Side-chain replacements in a minibinder against an Mrr-like N-terminal domain

The binder covered a mostly helical surface on its target, a restriction system protein Mrr-like N-terminal domain-containing protein from Microbacteriaceae. Aromatic side chains lay exposed there among polar and charged ones.

Target sequence: MADRSEFRVFVVEALRALGGSATVLDATKHVWQVHEADLRQSGDLFYTWQYDIRWAAQYLRNNGYLKPVNRDRNHPWELTNAGWEVDVRTLQAPTRGNGER

Starting binder, 93 residues: NKKLEEKLKILEELSKKYEVLKERYENGEDAKEILKELREIKKKIKEILEDDEMLEFFFAESEDENNPIAQKILVNMAGTFYLVEKIEEILAQ

Modelled complex:
């Protein structure tokens, strides 16, 4: 079963597997190929995951794990060095107001 | 494929209905009535996408950079599911 916070991990995993840079299409196809069974068992997330994964990519960009884009929605997603090195377990933590994690 | 295109057109119609319902909700209209109509849209979306061929077709169309209609359907489909969740949460309190 997949959770919305796992999409940050899925994007990093996909980009690492695809050589550090991929079109949005290729990255989302990789996520589907790897995680289809989990997505199908995730209730409403099964229908919203393509939308949610774009927000996960934006989170990663905002935090320095993906390179910035020029507002071109189809610009490839590309890992920074920080994105290559990050421990993906740290990406699954929910955003908390008390600063934990 | 004509059958898949017809189903995509139905999803577009549902997308437009969501936009009207979202506006009505934001204008303070009865949340219980809005939720009832949104649940109908959510149910119809799920029924259309239960077919794996249609599901793969829609995902491919929504990833096509030259298909802004399908991309908007994707956004509004997610919006439908999230607005249902939001209103159900509020009414359960």
């Amino acid at each position: 079963m997949a959770d919305r916070s796992e999409f940050r991990v899925f994007v990093v995993e996909a980009l690492r597997a695809l050589g550090g840079s991929a079109t949005v299409l290729d990255a989302t196809k990789h996520v589907w190929q790897v995680h289809e069974a989990d997505l199908r068992q995730s209730g409403d997330l099964f229908y919203t995951w393509q939308y949610d994964i774009r927000w996960a990519a934006q989170y990663l960009r905002n935090n320095g794990y993906l390179k910035p884009v020029n507002r071109d929605r189809n610009h490839p997603w590309e890992l920074t060095n920080a994105g290559w090195e990050v421990d993906v377990r740290t990406l699954q933590a929910p955003t908390r107001g008390n600063g934990e994690r | 494929n004509k059958k898949l295109e017809e189903k995509l057109k139905i999803l577009e119609e549902l997308s437009k209905k969501y936009e009207v319902l979202k506006e009505r909700y934001e204008n303070g209209e009865d949340a219980k009535e809005i939720l009832k109509e949104l649940r109908e849209i959510k149910k119809k979306i799920k029924e259309i996408l239960e077919d794996d061929e249609m599901l793969e077709f829609f995902f491919a169309e929504s990833e096509d950079e030259n298909n802004p209609i399908a991309q908007k359907i994707l956004v509004n489909m997610a919006g439908t599911f999230y607005l249902v969740e939001k209103i159900e949460e509020i009414l359960a309190q």

All structures and binding effects here, however plausible, were computed rather than measured.

The binder's helix 2 met the target's Asp44 and Tyr47, its helix 3 covered the target's Trp32, Phe46, Trp49 and Gln50, and its helix 4 lay across the target's Tyr47, Thr48 and Tyr51. Each variant was compared with the parent sequence, meaning the best design up to that point, and only improvements were carried forward.

After Q71N and V75S in helix 4, the predicted interface was about as stable as before. Binder Asn71 made a hydrogen bond to target Arg54, where glutamine had held no lasting contact, and Ser75 rested on target Tyr51 as valine had. The extra bond brought no evident net benefit.

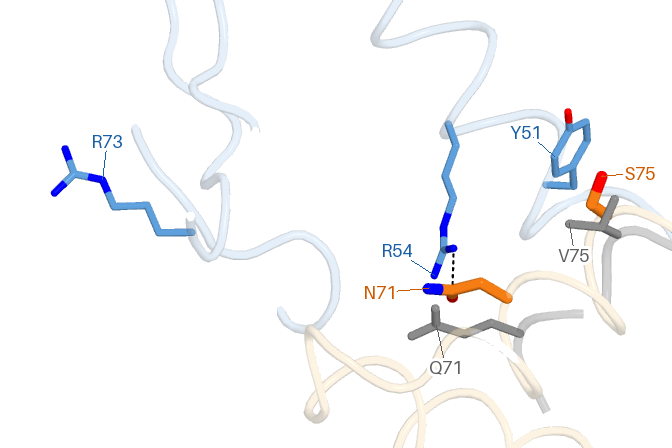
Q71N and V75S near target Tyr51, Arg54 and Arg73, with old side chains gray, new ones orange and target residues blue. Here and below, any dashes link polar atoms that lie close in one sampled model; the text counts only contacts that most of the models share.

K46V with S62Y made for a worse predicted binder. Binder Lys46 had paired with target Asp44 and leaned on Tyr47, while the small Ser62 had hydrogen-bonded to target Gln50. The variant could not be placed reliably, so lost charge and added bulk were only possible causes.

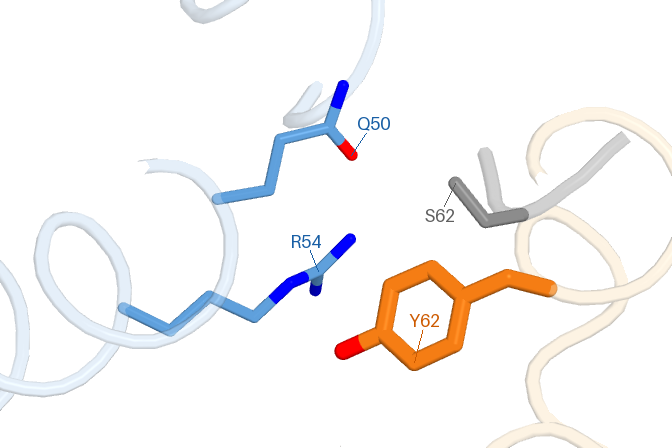
S62Y beside target Gln50 and Arg54.

Y82F loosened the binder's modelled grip. Tyr82, in helix 4, had hydrogen-bonded to the target's Arg4 and Asp52 while lying against Thr48 and Tyr51. No trustworthy pose emerged, but phenylalanine lacks only the hydroxyl, which suggested that those bonds mattered.

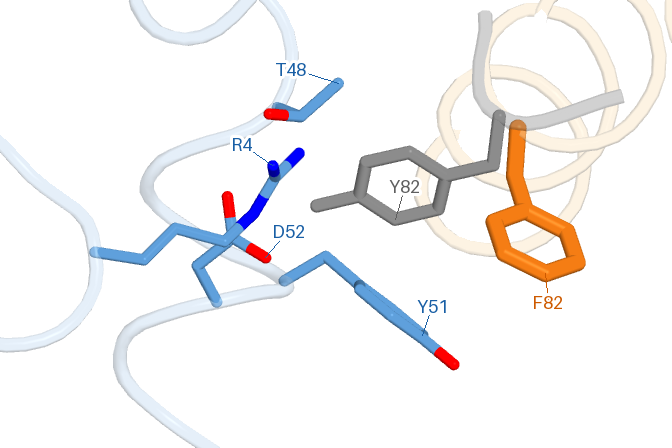
Y82F among target Arg4, Thr48, Tyr51 and Asp52.

For F81I with Y82R, the prediction was a large loss of affinity. Binder Phe81 had covered the target's Asp44, Tyr47 and Thr48. Two neighbouring rings disappeared together, and arginine may have been repelled by target Arg4, though the pose was too uncertain to tell.

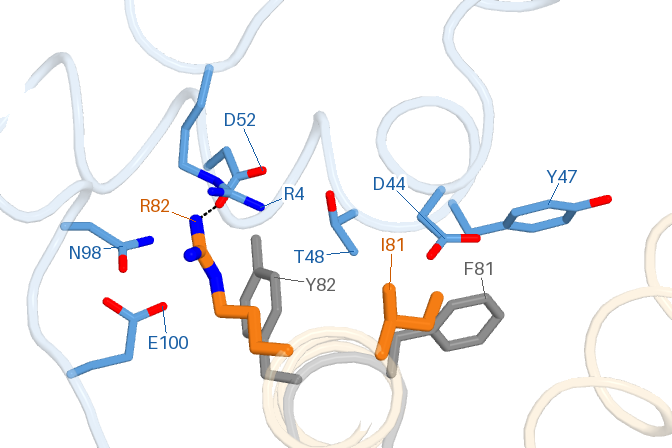
F81I and Y82R with target Arg4, Asp44, Tyr47, Thr48 and Asp52.

The variant carrying K42L and E63F was expected to bind far more weakly. Leucine could not keep binder Lys42's salt bridge to target Asp44, and phenylalanine put a bulky ring where binder Glu63 had met the target's Leu25 and Gln50. Either could have hurt, and the complex had no dependable geometry.

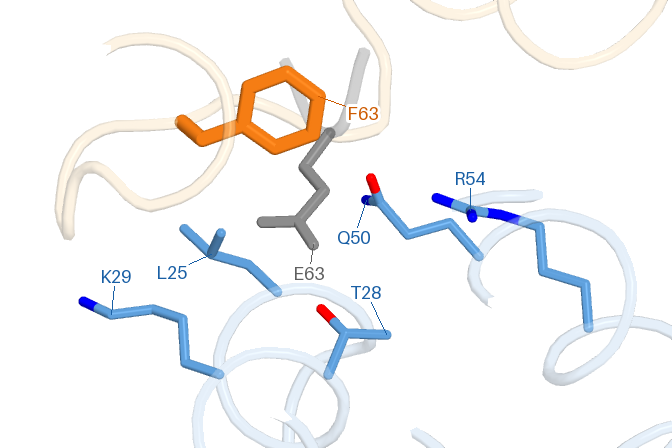
E63F laid onto the earlier design's pose, near target Leu25, Thr28 and Gln50.

With E63Q and M77Q, the modelled interface stayed about as stable. Binder Gln63 still touched target Leu25 but no longer Gln50. In helix 4, Gln77 exchanged methionine's packing against target Tyr47 for a hydrogen bond to that residue's backbone.

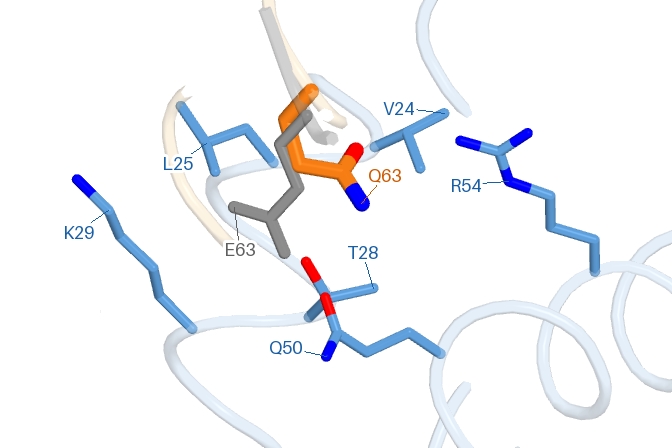
E63Q near target Leu25, Thr28 and Gln50.

E63A made for a better predicted binder and entered the parent sequence. Alanine kept this helix 3 position against target Leu25 while giving up the hydrogen bond to target Gln50. Partly burying a carboxylate may have cost more than that bond repaid, and alanine also favors a helix.

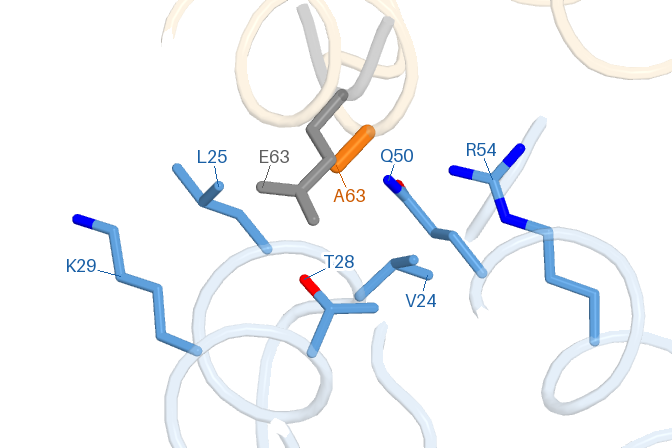
E63A near target Leu25, Thr28 and Gln50.

A63E with E85D greatly loosened the predicted grip. The restored binder Glu63 paired with target Arg54. In helix 4, Glu85 had formed a salt bridge to target Arg4, whereas Asp85 sat near the like-charged target Asp44. Binder Tyr82 also lost hydrogen bonds to the target's Arg4 and Thr48, and binder Leu74 left target Tyr51. This disturbance probably added to the cost of reversing E63A.

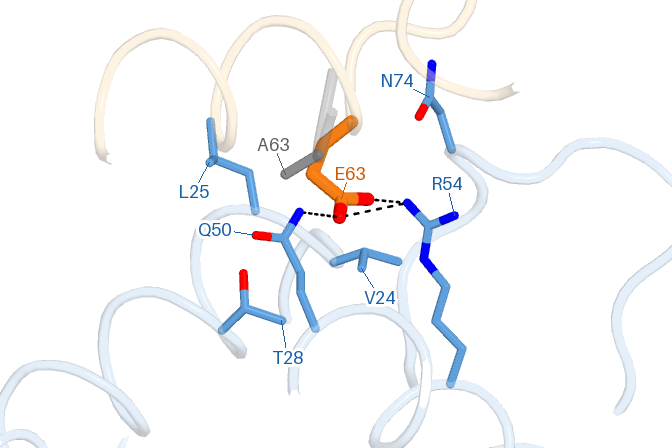
A63E with target Leu25, Gln50 and Arg54.

For K42Y, the computed outcome was a large loss of affinity. Tyrosine still reached target Asp44 from helix 2, touching it and making a hydrogen bond, but the salt bridge was gone. The positive charge seemed to be what counted.

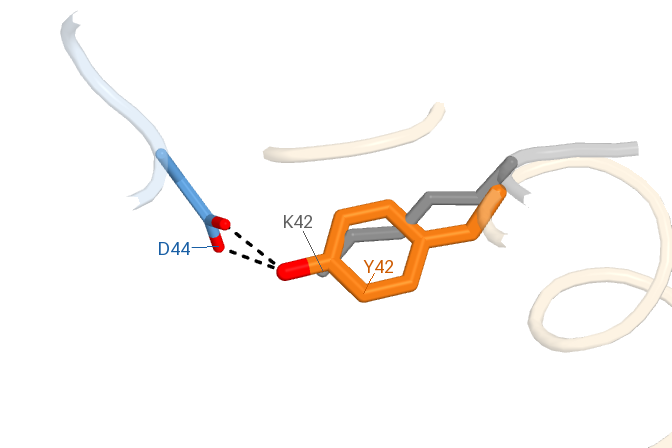
K42Y beside target Asp44.

The E65W and F81M variant was expected to bind more weakly. In the binder's loop, Trp65 lay against the target's Arg73 and Asn74 and bonded to the Arg73 backbone, where glutamate had only grazed the surface. Binder Met81 kept phenylalanine's partners. Elsewhere, the binder's Lys46, Leu74 and Tyr82 lost interactions with the target's Asp44, Tyr51 and Thr48, respectively, which perhaps outweighed the gains at the rim.

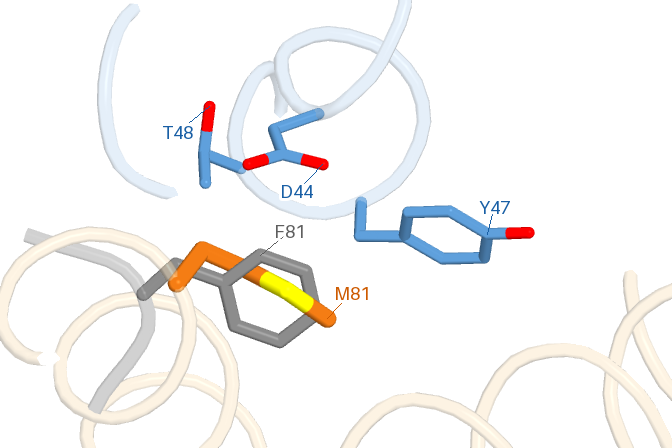
F81M against target Asp44, Tyr47 and Thr48.

After E85R, the computed interface was about as stable as before. Binder Arg85 gave up glutamate's salt bridge to target Arg4 and merely brushed target Asp44. Losing that bridge therefore seemed insufficient to explain the earlier result with E85D.

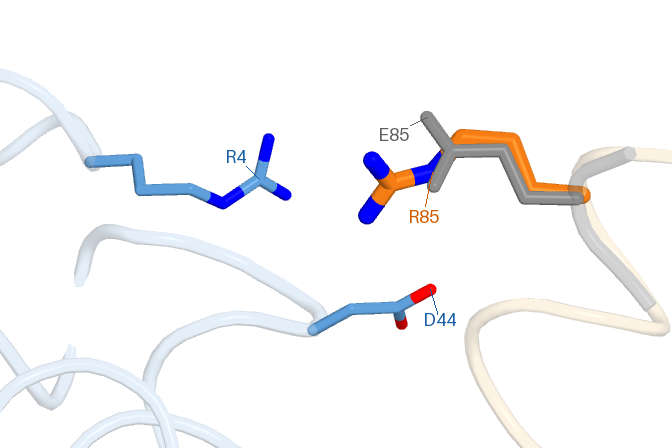
E85R near target Arg4 and Asp44.

Q71I made for an essentially unchanged binder in the prediction. Both side chains only skimmed target Arg54 from helix 4. Binder Ser62 lost its hydrogen bond to target Gln50 at no apparent cost.

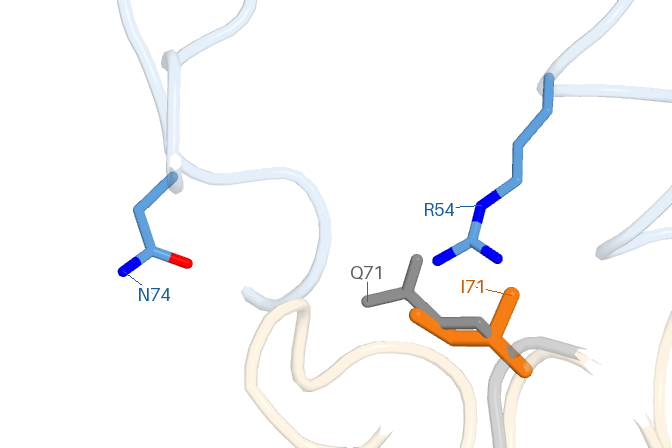
Q71I near target Arg54 and Asn74.

E65D kept the modelled grip much as it was. The shorter acid settled against target Arg73, replacing glutamate's glancing contacts with that loop while preserving the charge.

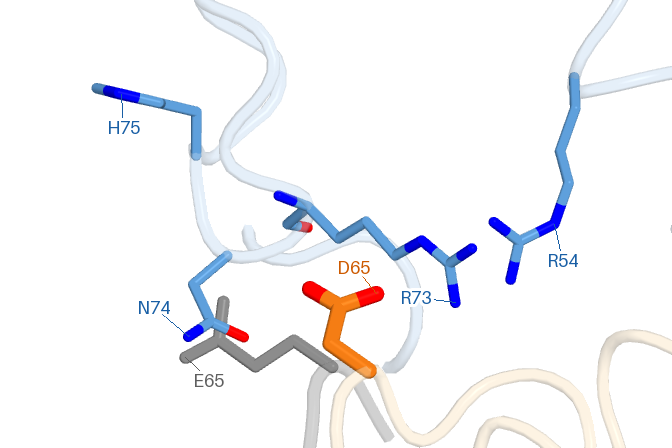
E65D beside target Arg73, Asn74 and His75.

For L55Y with L74Q, the prediction was a gain of affinity, and both joined the parent sequence. In helix 3, Tyr55 kept leucine's packing against the target's Trp32 and Phe46 and added hydrogen bonds to the Phe46 backbone and to Trp49. Binder Gln74 retained leucine's contacts with the target's Gln50 and Tyr51, and binder Phe59 now reached target Thr28. A ring with a polar tip plausibly suited this aromatic patch, although neither replacement was tested alone.

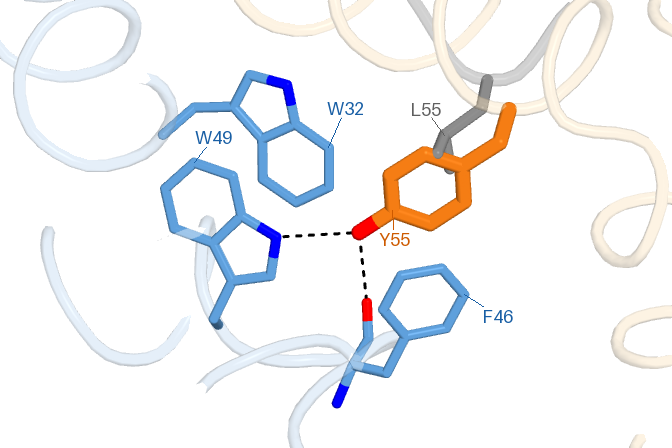
L55Y among target Trp32, Phe46 and Trp49.

The A78L variant was expected to bind far more weakly. Leucine faced the target's Thr48 and Tyr51 as alanine had, but binder Tyr82, one turn along helix 4, lost its hydrogen bonds to the target's Arg4 and Thr48. The larger side chain probably wedged the helix outward, and a new bond from binder Gln74 to target Gln50 did not compensate.

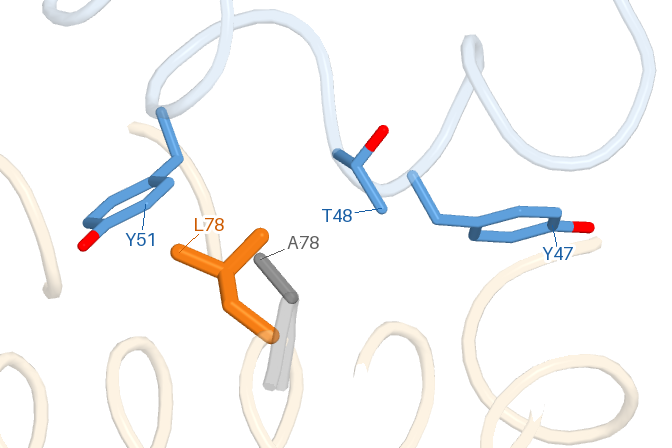
A78L against target Tyr47, Thr48 and Tyr51.

After A60E, the predicted interface was about equally stable. Alanine in helix 3 had scarcely reached target Leu25, and glutamate found no consistent partner, presumably pointing into solvent.

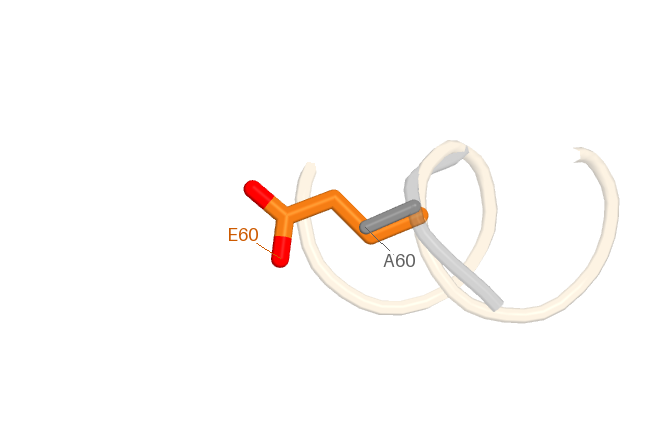
A60E, with no target residue close enough to be drawn.

L49Y made for a worse predicted binder. Tyrosine in helix 2 rested on target Tyr47 as leucine had, while binder Met77 lost contact with that ring. Crowding was possible, but the contacts gave no clear explanation.

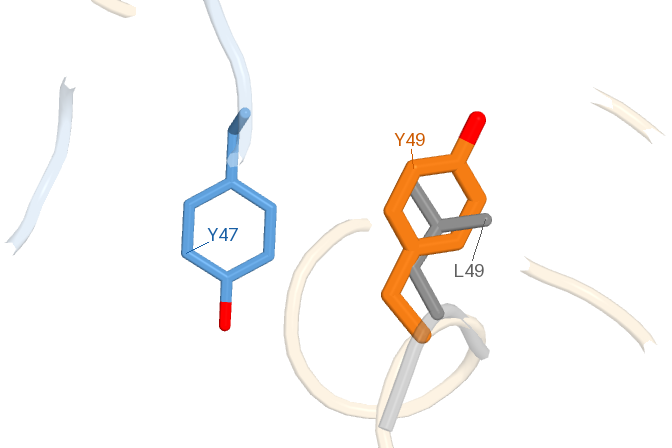
L49Y beside target Tyr47.

L49M with F59V tightened the modelled grip, and both were kept. Binder Met49 stayed against target Tyr47, and binder Met77 again lost that contact, so this loss alone hardly explained the L49Y result. In helix 3, Val59 held the target's Trp49 and Gln50 but gave up Thr28 and Trp32. A flexible chain or a smaller one may have eased the fit, though the contacts did not account for the gain.

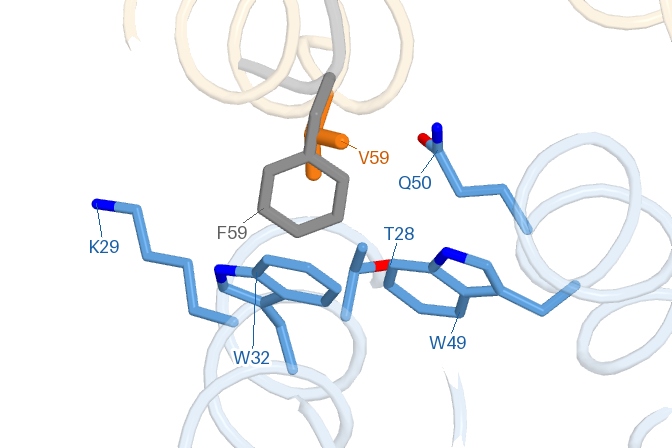
F59V near target Thr28, Trp32, Trp49 and Gln50.

For E65A, the prediction was little change in affinity. Alanine touched target Asn74 as glutamate had, suggesting that this position in the binder's loop needed no charge.

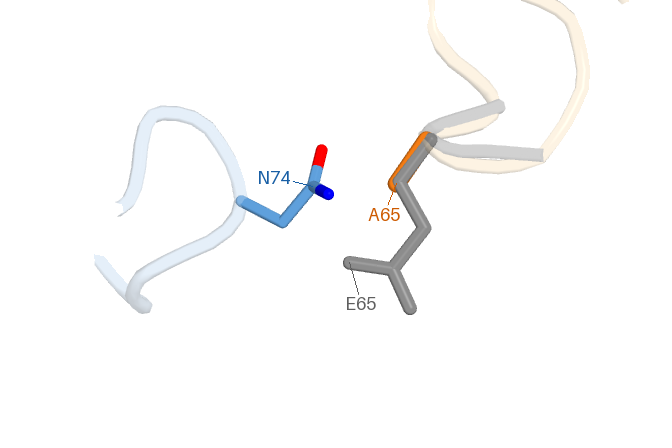
E65A beside target Asn74.

The best design carried L49M, L55Y, F59V, E63A and L74Q. It was predicted to bind far better than the start, with a confidently modelled interface.

Its sequence: NKKLEEKLKILEELSKKYEVLKERYENGEDAKEILKELREIKKKIKEIMEDDEMYEFFVAESADENNPIAQKIQVNMAGTFYLVEKIEEILAQ

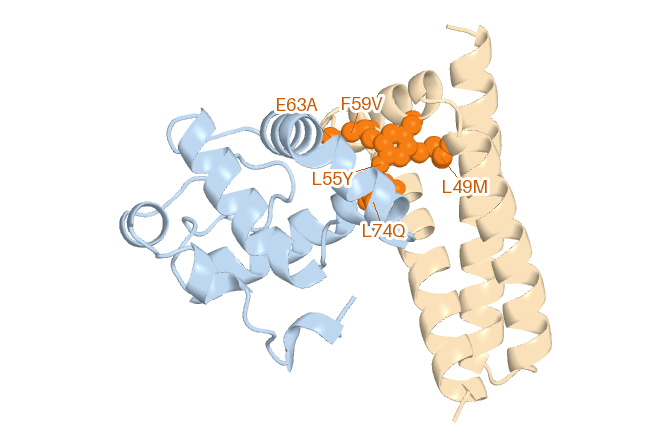
The whole final complex, with the target pale blue, the binder pale orange and side chains that differ from the start as orange spheres.

Against this target, the predictions favored a binder with a positive charge at 42 facing target Asp44, a small residue at 78, and tyrosine at 82 bonding to the target's Arg4, Thr48 and Asp52. They also favored keeping the binder's Phe81, Lys46 and Ser62, though these were changed only in pairs. Helix 3 did best with alanine at 63 against target Leu25 and, on the evidence of paired replacements, tyrosine at 55 and valine at 59 on the aromatic patch, accompanied by glutamine at 74 and methionine at 49 in the neighbouring helices. Binder positions 60, 65 and 71 offered little gain. The changes to avoid were removing the charge at 42 or the hydroxyl at 82, adding bulk at 78, and placing tyrosine at 49.